Student: What surface does this minibinder cover on its target, a TfoX/Sxy family protein from an Actinomycetes bacterium?

Target: MTDEPEAYRRLVEALLASDPAVSEAQMMGMPSLKLGSKMFGGLTGGHLVLRIGRGRAGELIESGRAKPFDPSGRDRPMKDWAMFPEPDDDWLALAEEAKGQTL

Starting binder: FKAVEILRKYFDNFLKNNKDDEDAVQEGILMLANMSYKFKKHEKEIIKDGKISKKESKELLKEMEKIMKRLLDRDEELKKRQ

Modelled complex:
């Protein structure tokens, strides 16, 4: 919470205000975003990660808008997730895409 | 080393209870990645404070790597069942 980028806090507030099915949780100190019981995003390793689907994640990574989410650091990316290391005006739109994939 | 045993037991139980739940497995992966990040960020302070040794820090990080491999292997296994 205290180590969060301000852009992440703004993103969460916008999502919570617009969709009552969205909730924020803490998973052993990791901020996460859920639609019902299903996690579609969070802040891990100091970076926004979104469950945005394999095809869309690939597009974002190829275009340089996202990086692979590789939690082991050993080239084993979770292909349906993408990592966003830098705050971006598009985070809300991207999070809405991830939320839509979770439905 | 007790911290390693506690971590191992926690994730052994986590996998046992959630082994067929793809969403839960992915949640565990993100959770462990964040735990590893936070530990690495504060590692020098924790060692300087005498709370753990340098050797114990290496053991803990190695165990986290082993657990991450187990979680990622399980995630891939569940995806193949689709």
């Amino acid at each position: 919470m205290t180590d969060e980028p301000e852009a992440y806090r703004r993103l969460v507030e916008a999502l919570l205000a617009s969709d009552p099915a969205v909730s924020e949780a803490q998973m052993m100190g990791m901020p996460s975003l859920k639609l019902g019981s299903k996690m579609f995003g969070g802040l891990t390793g100091g970076h926004l990660v979104l469950r945005i689907g394999r095809g869309r994640a690939g597009e974002l990574i190829e275009s340089g808008r996202a990086k692979p989410f590789d939690p082991s650091g050993r080239d084993r990316p979770m292909k349906d997730w993408a990592m966003f290391p830098e705050p971006d005006d598009d985070w809300l739109a991207l999070a809405e895409e991830a939320k839509g994939q979770t439905l | 080393f007790k911290a390693v045993e506690i971590l191992r037991k926690y994730f052994d139980n986590f996998l046992k209870n959630n082994k067929d739940d793809e969403d839960a497995v992915q949640e565990g992966i993100l959770m462990l990645a964040n735990m590893s990040y936070k530990f690495k960020k504060h590692e020098k302070e924790i060692i300087k404070d005498g709370k753990i040794s340098k050797k114990e820090s290496k053991e803990l990080l190695k165990e986290m790597e082993k657990i991450m491999k187990r979680l990622l292997d399980r995630d891939e296994e569940l995806k193949k069942r689709q």

Tutor: It covers a methionine-rich patch of strands and loops, edged by charged residues. The binder's second helix lies across the patch, while its third meets the loop carrying target Pro71, Arg74 and Arg76. Every structure and every gain, loss or tie here is computed, not measured.

Student: Does the A33H candidate gain or lose affinity compared with the start?

Tutor: It gains predicted affinity and becomes the current lead. Binder Ala33, on the second helix, touches only target Pro71. Histidine also reaches Phe69 and hydrogen-bonds to Thr44, so a polar ring seems to suit this partly polar spot.

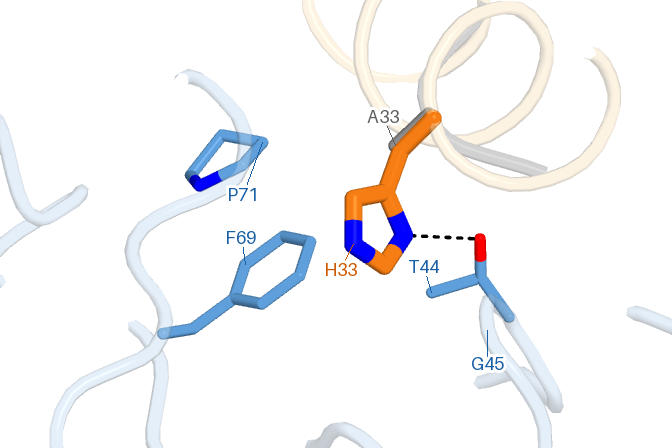
A33H beside target Thr44, Phe69 and Pro71, with the old side chain gray, the new one orange and target residues blue. Here and below, any dashes link polar atoms that lie close in one sampled model; the text counts only contacts that most of the models share.

Student: How does a candidate with D23S, E27A and Y37W bind compared with the current lead?

Tutor: More tightly, by prediction, so all three carry forward. Binder Ser23 trades salt bridges to target Lys38 and Arg51 for a hydrogen bond to the Met39 backbone. Ala27 gives up a salt bridge to target Lys34 and nestles against Met27 and Met39. Trp37 covers target Gly45 and Gly46, as tyrosine did. Less charge beside the methionines may help, but no edit can be credited alone.

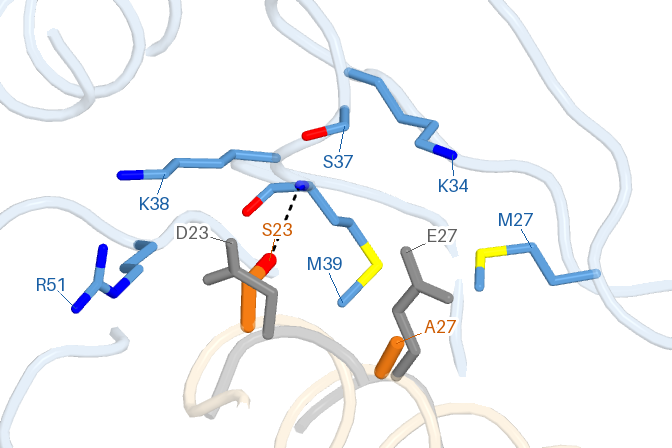
E27A and D23S near target Met27, Lys34, Lys38, Met39 and Arg51.

Student: Do S23G and E65Q improve complementarity?

Tutor: No, predicted binding is about unchanged, and the lead stays. Glycine loses the serine's contacts. On the third helix, Gln65 replaces a salt bridge to target Arg74 with hydrogen bonds to Arg74 and the Ser72 backbone, which may compensate.

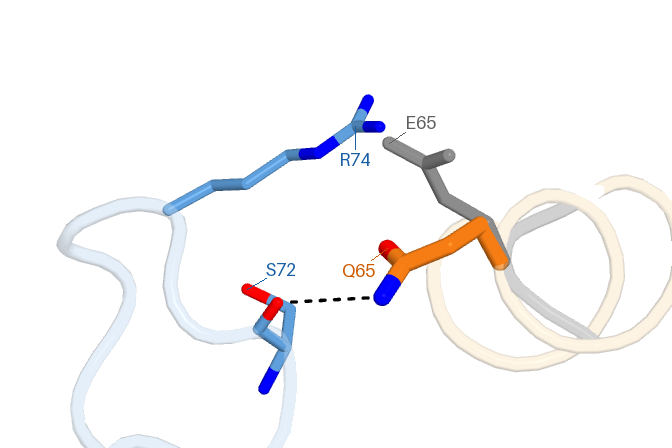
E65Q beside target Ser72 and Arg74.

Student: Do S23F and I29Y strengthen or weaken the complex?

Tutor: Neither, in the model, so they are left behind. Binder Phe23 loses the backbone hydrogen bond but lies against target Lys38, Arg51 and Thr102. Tyr29 adds target Phe69 to isoleucine's partners, Pro71 and Met78. Touching more surface brings no net gain here.

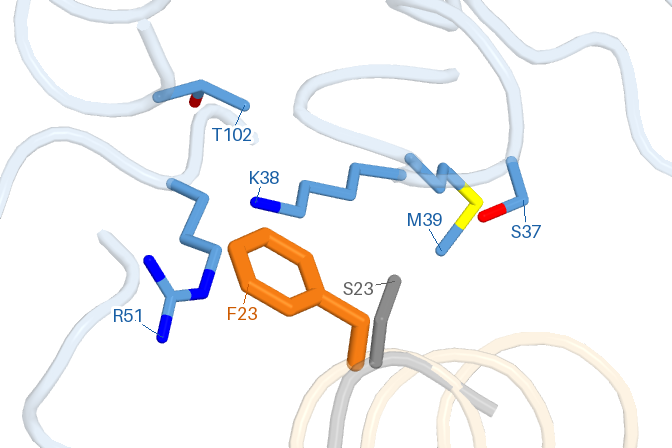
S23F near target Lys38, Met39, Arg51 and Thr102.

Student: Is the binder improved by I29Y with D73E?

Tutor: It appears not; predicted binding is far worse. Binder Tyr29 still meets target Pro71 and Met78, but Glu73 loses aspartate's salt bridge to target Arg76. Since I29Y was tolerated with another partner edit, suspicion falls on D73E, whose longer side chain may misplace the charge.

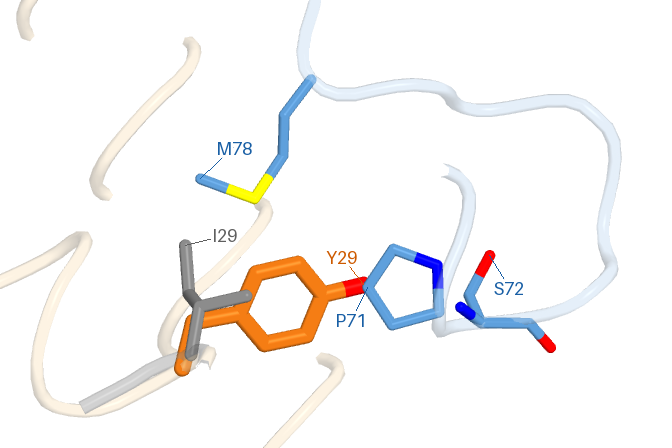
I29Y beside target Pro71, Ser72 and Met78.

Student: Would you keep or drop Q26E with H33A?

Tutor: Either way, predicted binding hardly shifts, so the lead stands. Binder Glu26 keeps glutamine's hydrogen bond to target Trp81 and gains a salt bridge to Arg51, though it sits near the like-charged Asp80. Ala33 gives up target Thr44 and Phe69. Because histidine helped earlier, Glu26 may be offsetting its loss.

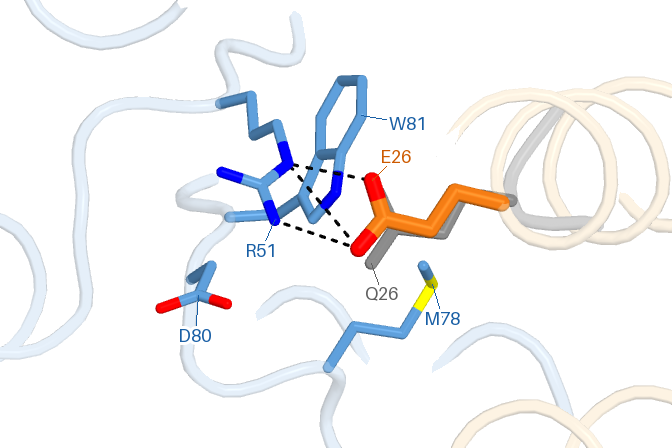
Q26E among target Arg51, Met78, Asp80 and Trp81.

Student: Does H42N gain or lose affinity?

Tutor: Neither; predicted affinity is conserved, and the edit is not adopted. Neither side chain at this second-helix position makes lasting contact with the target.

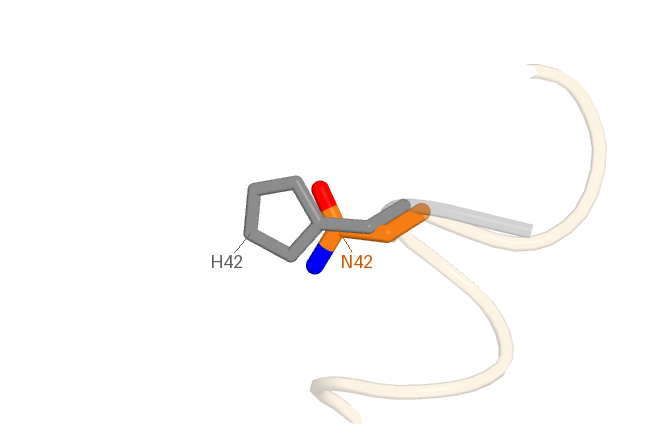
H42N, with no target residue close enough to draw.

Student: How does the candidate with M31F, N34L and W37L bind?

Tutor: Far more weakly than the lead, the model says. Binder Phe31 keeps methionine's partners, target Met27 and Met28. Leu34, however, cannot make asparagine's side-chain hydrogen bond to the target Gly45 backbone and loses Thr44 too, while Leu37 leaves Gly45 and Gly46 uncovered. Losing hold of that loop is a plausible cause.

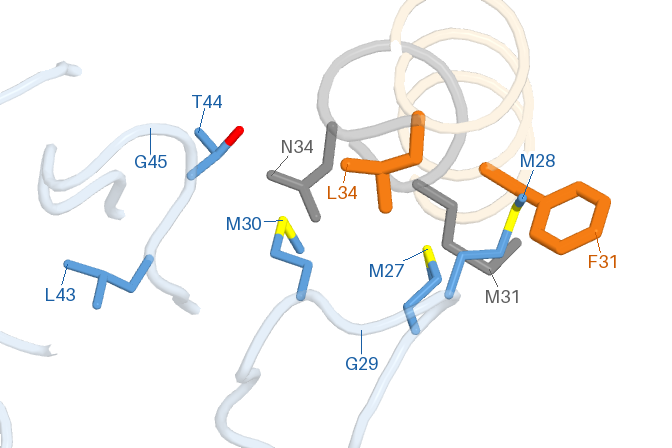
N34L and M31F near target Met27, Met28, Met30, Thr44 and Gly45.

Student: Do I29V, L30Y and E76A improve complementarity?

Tutor: No, computed binding worsens sharply. Binder Val29 retains isoleucine's contacts, but Ala76 loses a salt bridge to target Arg76. Binder Leu30 sits in a hydrophobic pocket; tyrosine there hydrogen-bonds to the backbone of target Pro31 and Leu43 while losing Met30, Phe69, Met78 and Trp81. Either loss could matter.

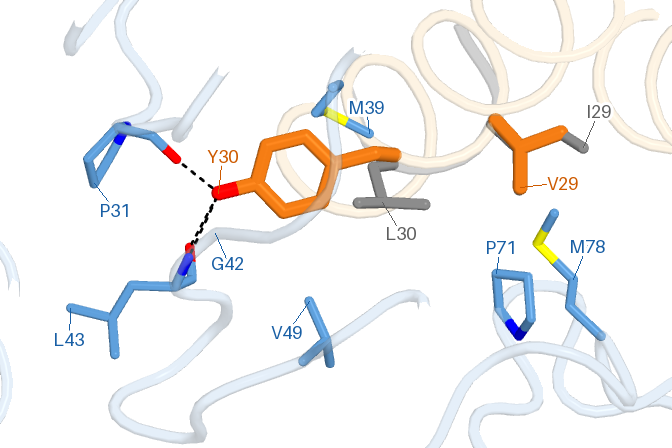
L30Y and I29V near target Pro31, Met39, Leu43, Pro71 and Met78.

Student: Do N13E, Q26E and D75Y strengthen or weaken the complex?

Tutor: They are predicted to strengthen it, and this becomes the current lead. Binder Glu26 again pairs with target Arg51, now with His33 retained. Tyr75 rests against target Met78, which aspartate only grazed, while position 13 stays off the interface. Both the charge pair and the hydrophobic contact could contribute.

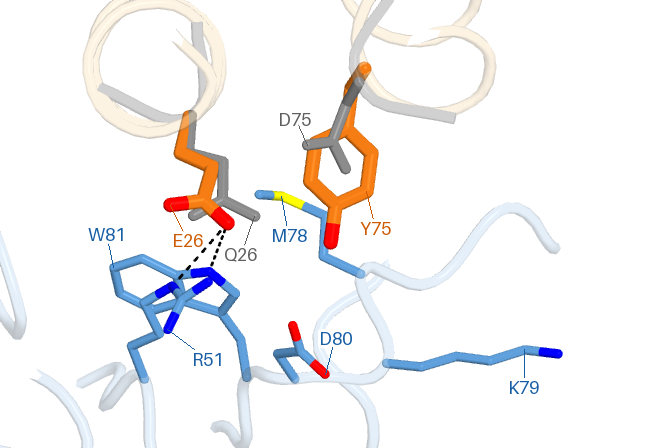
Q26E and D75Y near target Arg51, Met78, Asp80 and Trp81.

Student: Is the binder improved by E5R, E22L and K48R?

Tutor: It appears not; the prediction barely moves, and the lead stays. Binder positions 5 and 48 have no lasting target contacts. Leu22 loses a salt bridge to target Arg51 but also escapes the like charge of Asp80, perhaps an even trade.

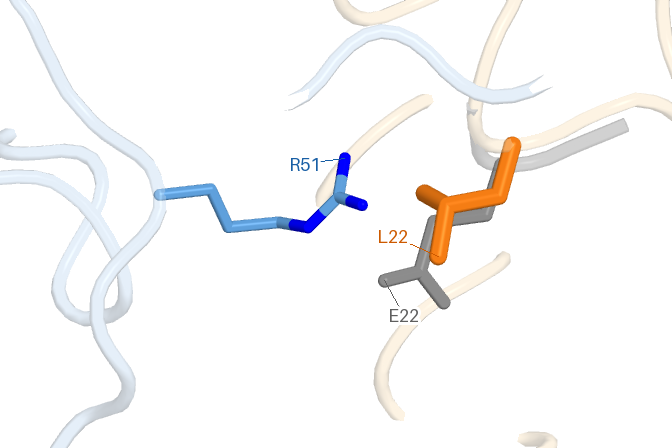
E22L near target Arg51.

Student: Would you keep or drop E26K, H33A and W37R?

Tutor: Drop them; predicted binding suffers greatly. The model cannot place this binder reliably, so its new contacts are unknown. Lysine would put a positive charge by target Arg51, alanine removes the ring that met Thr44, and arginine replaces the aromatic cover over the target's glycines. Any could contribute.

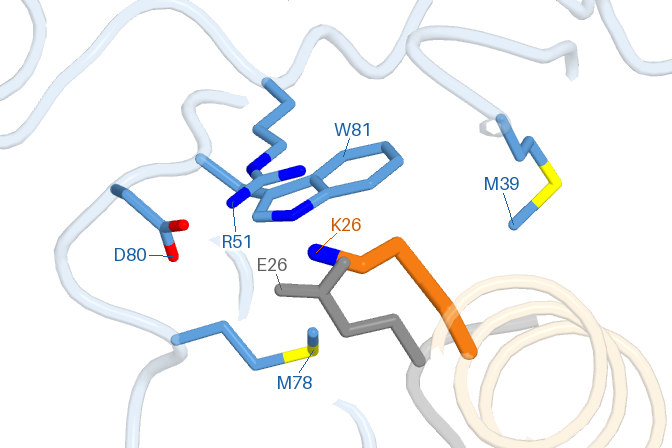
E26K with target Arg51, Met78, Asp80 and Trp81.

Student: Does the candidate with L30W and H33L gain or lose affinity?

Tutor: It loses a great deal of predicted affinity. Binder Trp30 still meets target Phe69 and Trp81 but loses Met30, Met78 and the backbone hydrogen bond to Thr44. Leu33 cannot make histidine's hydrogen bond to that threonine either. Tryptophan may be too bulky, though the edits are not separated.

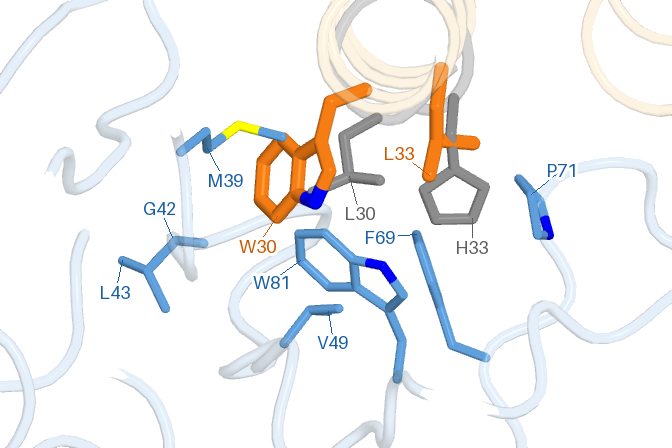
L30W and H33L near target Met39, Val49, Phe69, Pro71 and Trp81.

Student: How does the candidate with F1G and E5R bind?

Tutor: More tightly, according to the prediction, making it the current lead. Both positions lie near the binder's N-terminus, with no lasting target contact before or after, so the contacts do not explain the gain.

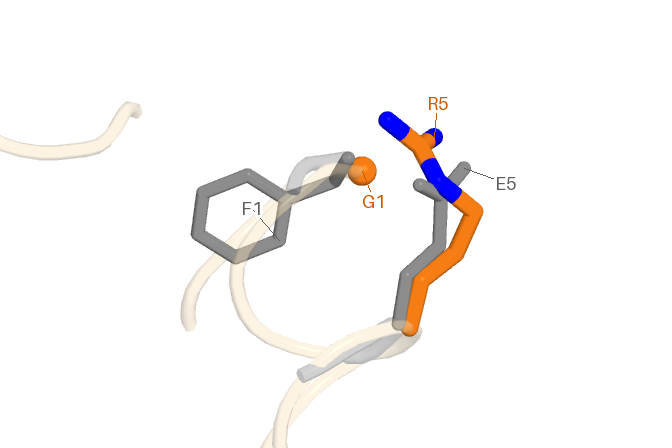
F1G and E5R, with no target residue close enough to draw.

Student: Do S23D, H33A and E65R improve complementarity?

Tutor: No, modelled binding worsens. Binder Asp23 regains a salt bridge to target Arg51 but loses the Met39 backbone bond, and Glu22 loses its own bridge to Arg51. Ala33 only brushes target Thr44 and Pro71. Arg65 turns attraction to target Arg74 into likely repulsion. The blame may be shared.

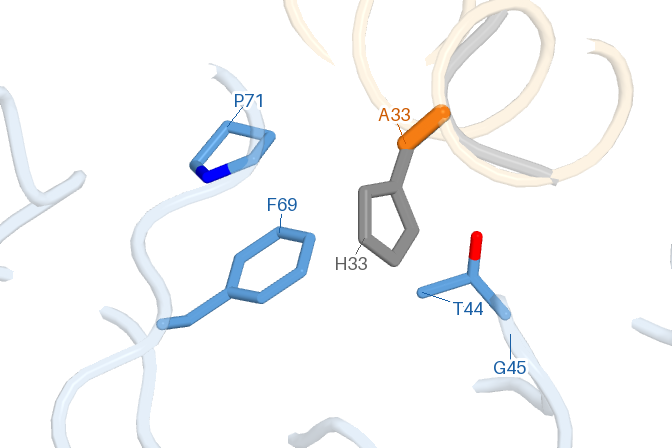
H33A beside target Thr44, Phe69 and Pro71.

Student: Does K79L strengthen or weaken the complex?

Tutor: It is predicted to do neither, so lysine stays. Leucine, near the end of the third helix, gives up a salt bridge to target Asp80 but removes a positive charge near Arg51. The effects may cancel.

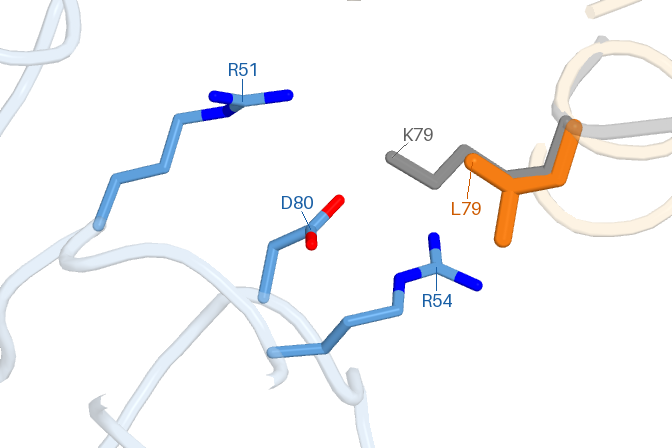
K79L near target Arg51, Arg54 and Asp80.

Student: Is the binder improved by L30R, M68F and D73N?

Tutor: It appears not; predicted binding falls steeply. Binder Arg30 finds hydrogen bonds to target Pro31, Ser32, Leu43 and Thr44, but burying a charge among hydrophobic residues is probably costly. Phe68 keeps methionine's contacts with target Pro71 and Ser72, while Asn73 reduces the salt bridge with target Arg76 to a hydrogen bond.

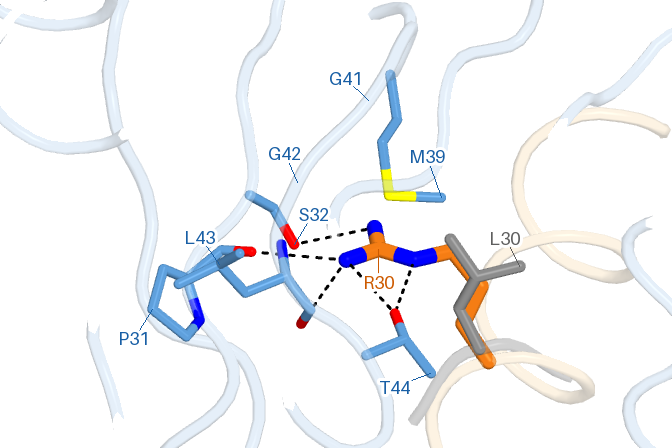
L30R near target Pro31, Ser32, Met39, Leu43 and Thr44.

Student: Which design is best overall?

Tutor: The one carrying F1G, E5R, N13E, D23S, Q26E, E27A, A33H, Y37W and D75Y. It is predicted to bind far better than the start, with a confidently modelled interface.

Final binder: GKAVRILRKYFDEFLKNNKDDESAVEAGILMLHNMSWKFKKHEKEIIKDGKISKKESKELLKEMEKIMKRLLDRYEELKKRQ

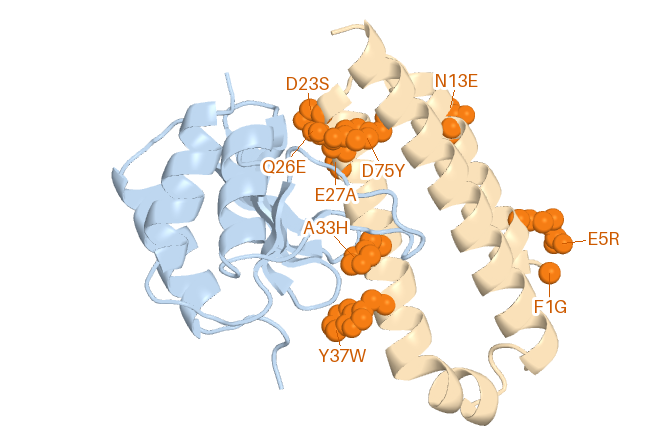
The final complex, with the target pale blue, the binder pale orange and side chains that differ from the start as orange spheres.

Student: What does this target want from a binder?

Tutor: The predictions favor a hydrophobic center on the second helix, with binder Leu30 in the pocket formed by target Met30, Met39, Val49, Phe69, Met78 and Trp81, flanked by Ala27, Ile29 and Met31. They favor hydrogen-bonding side chains at binder 33 and 34 for target Thr44 and Gly45, and an aromatic ring at 37 over the glycines. Histidine at 33 has the clearest support, since it was tried alone.

Around the edge, the best design sets Glu26 against target Arg51, Tyr75 against Met78, and Asp73 and Glu76 against Arg76. Binder positions 22, 23, 42 and 79 look more forgiving.

The predictions argue against bulky or charged residues at binder 30, disturbing the acids facing target Arg76, and positive charges at binder 26 or 65. Those warnings all come from combined edits, so each remains an inference.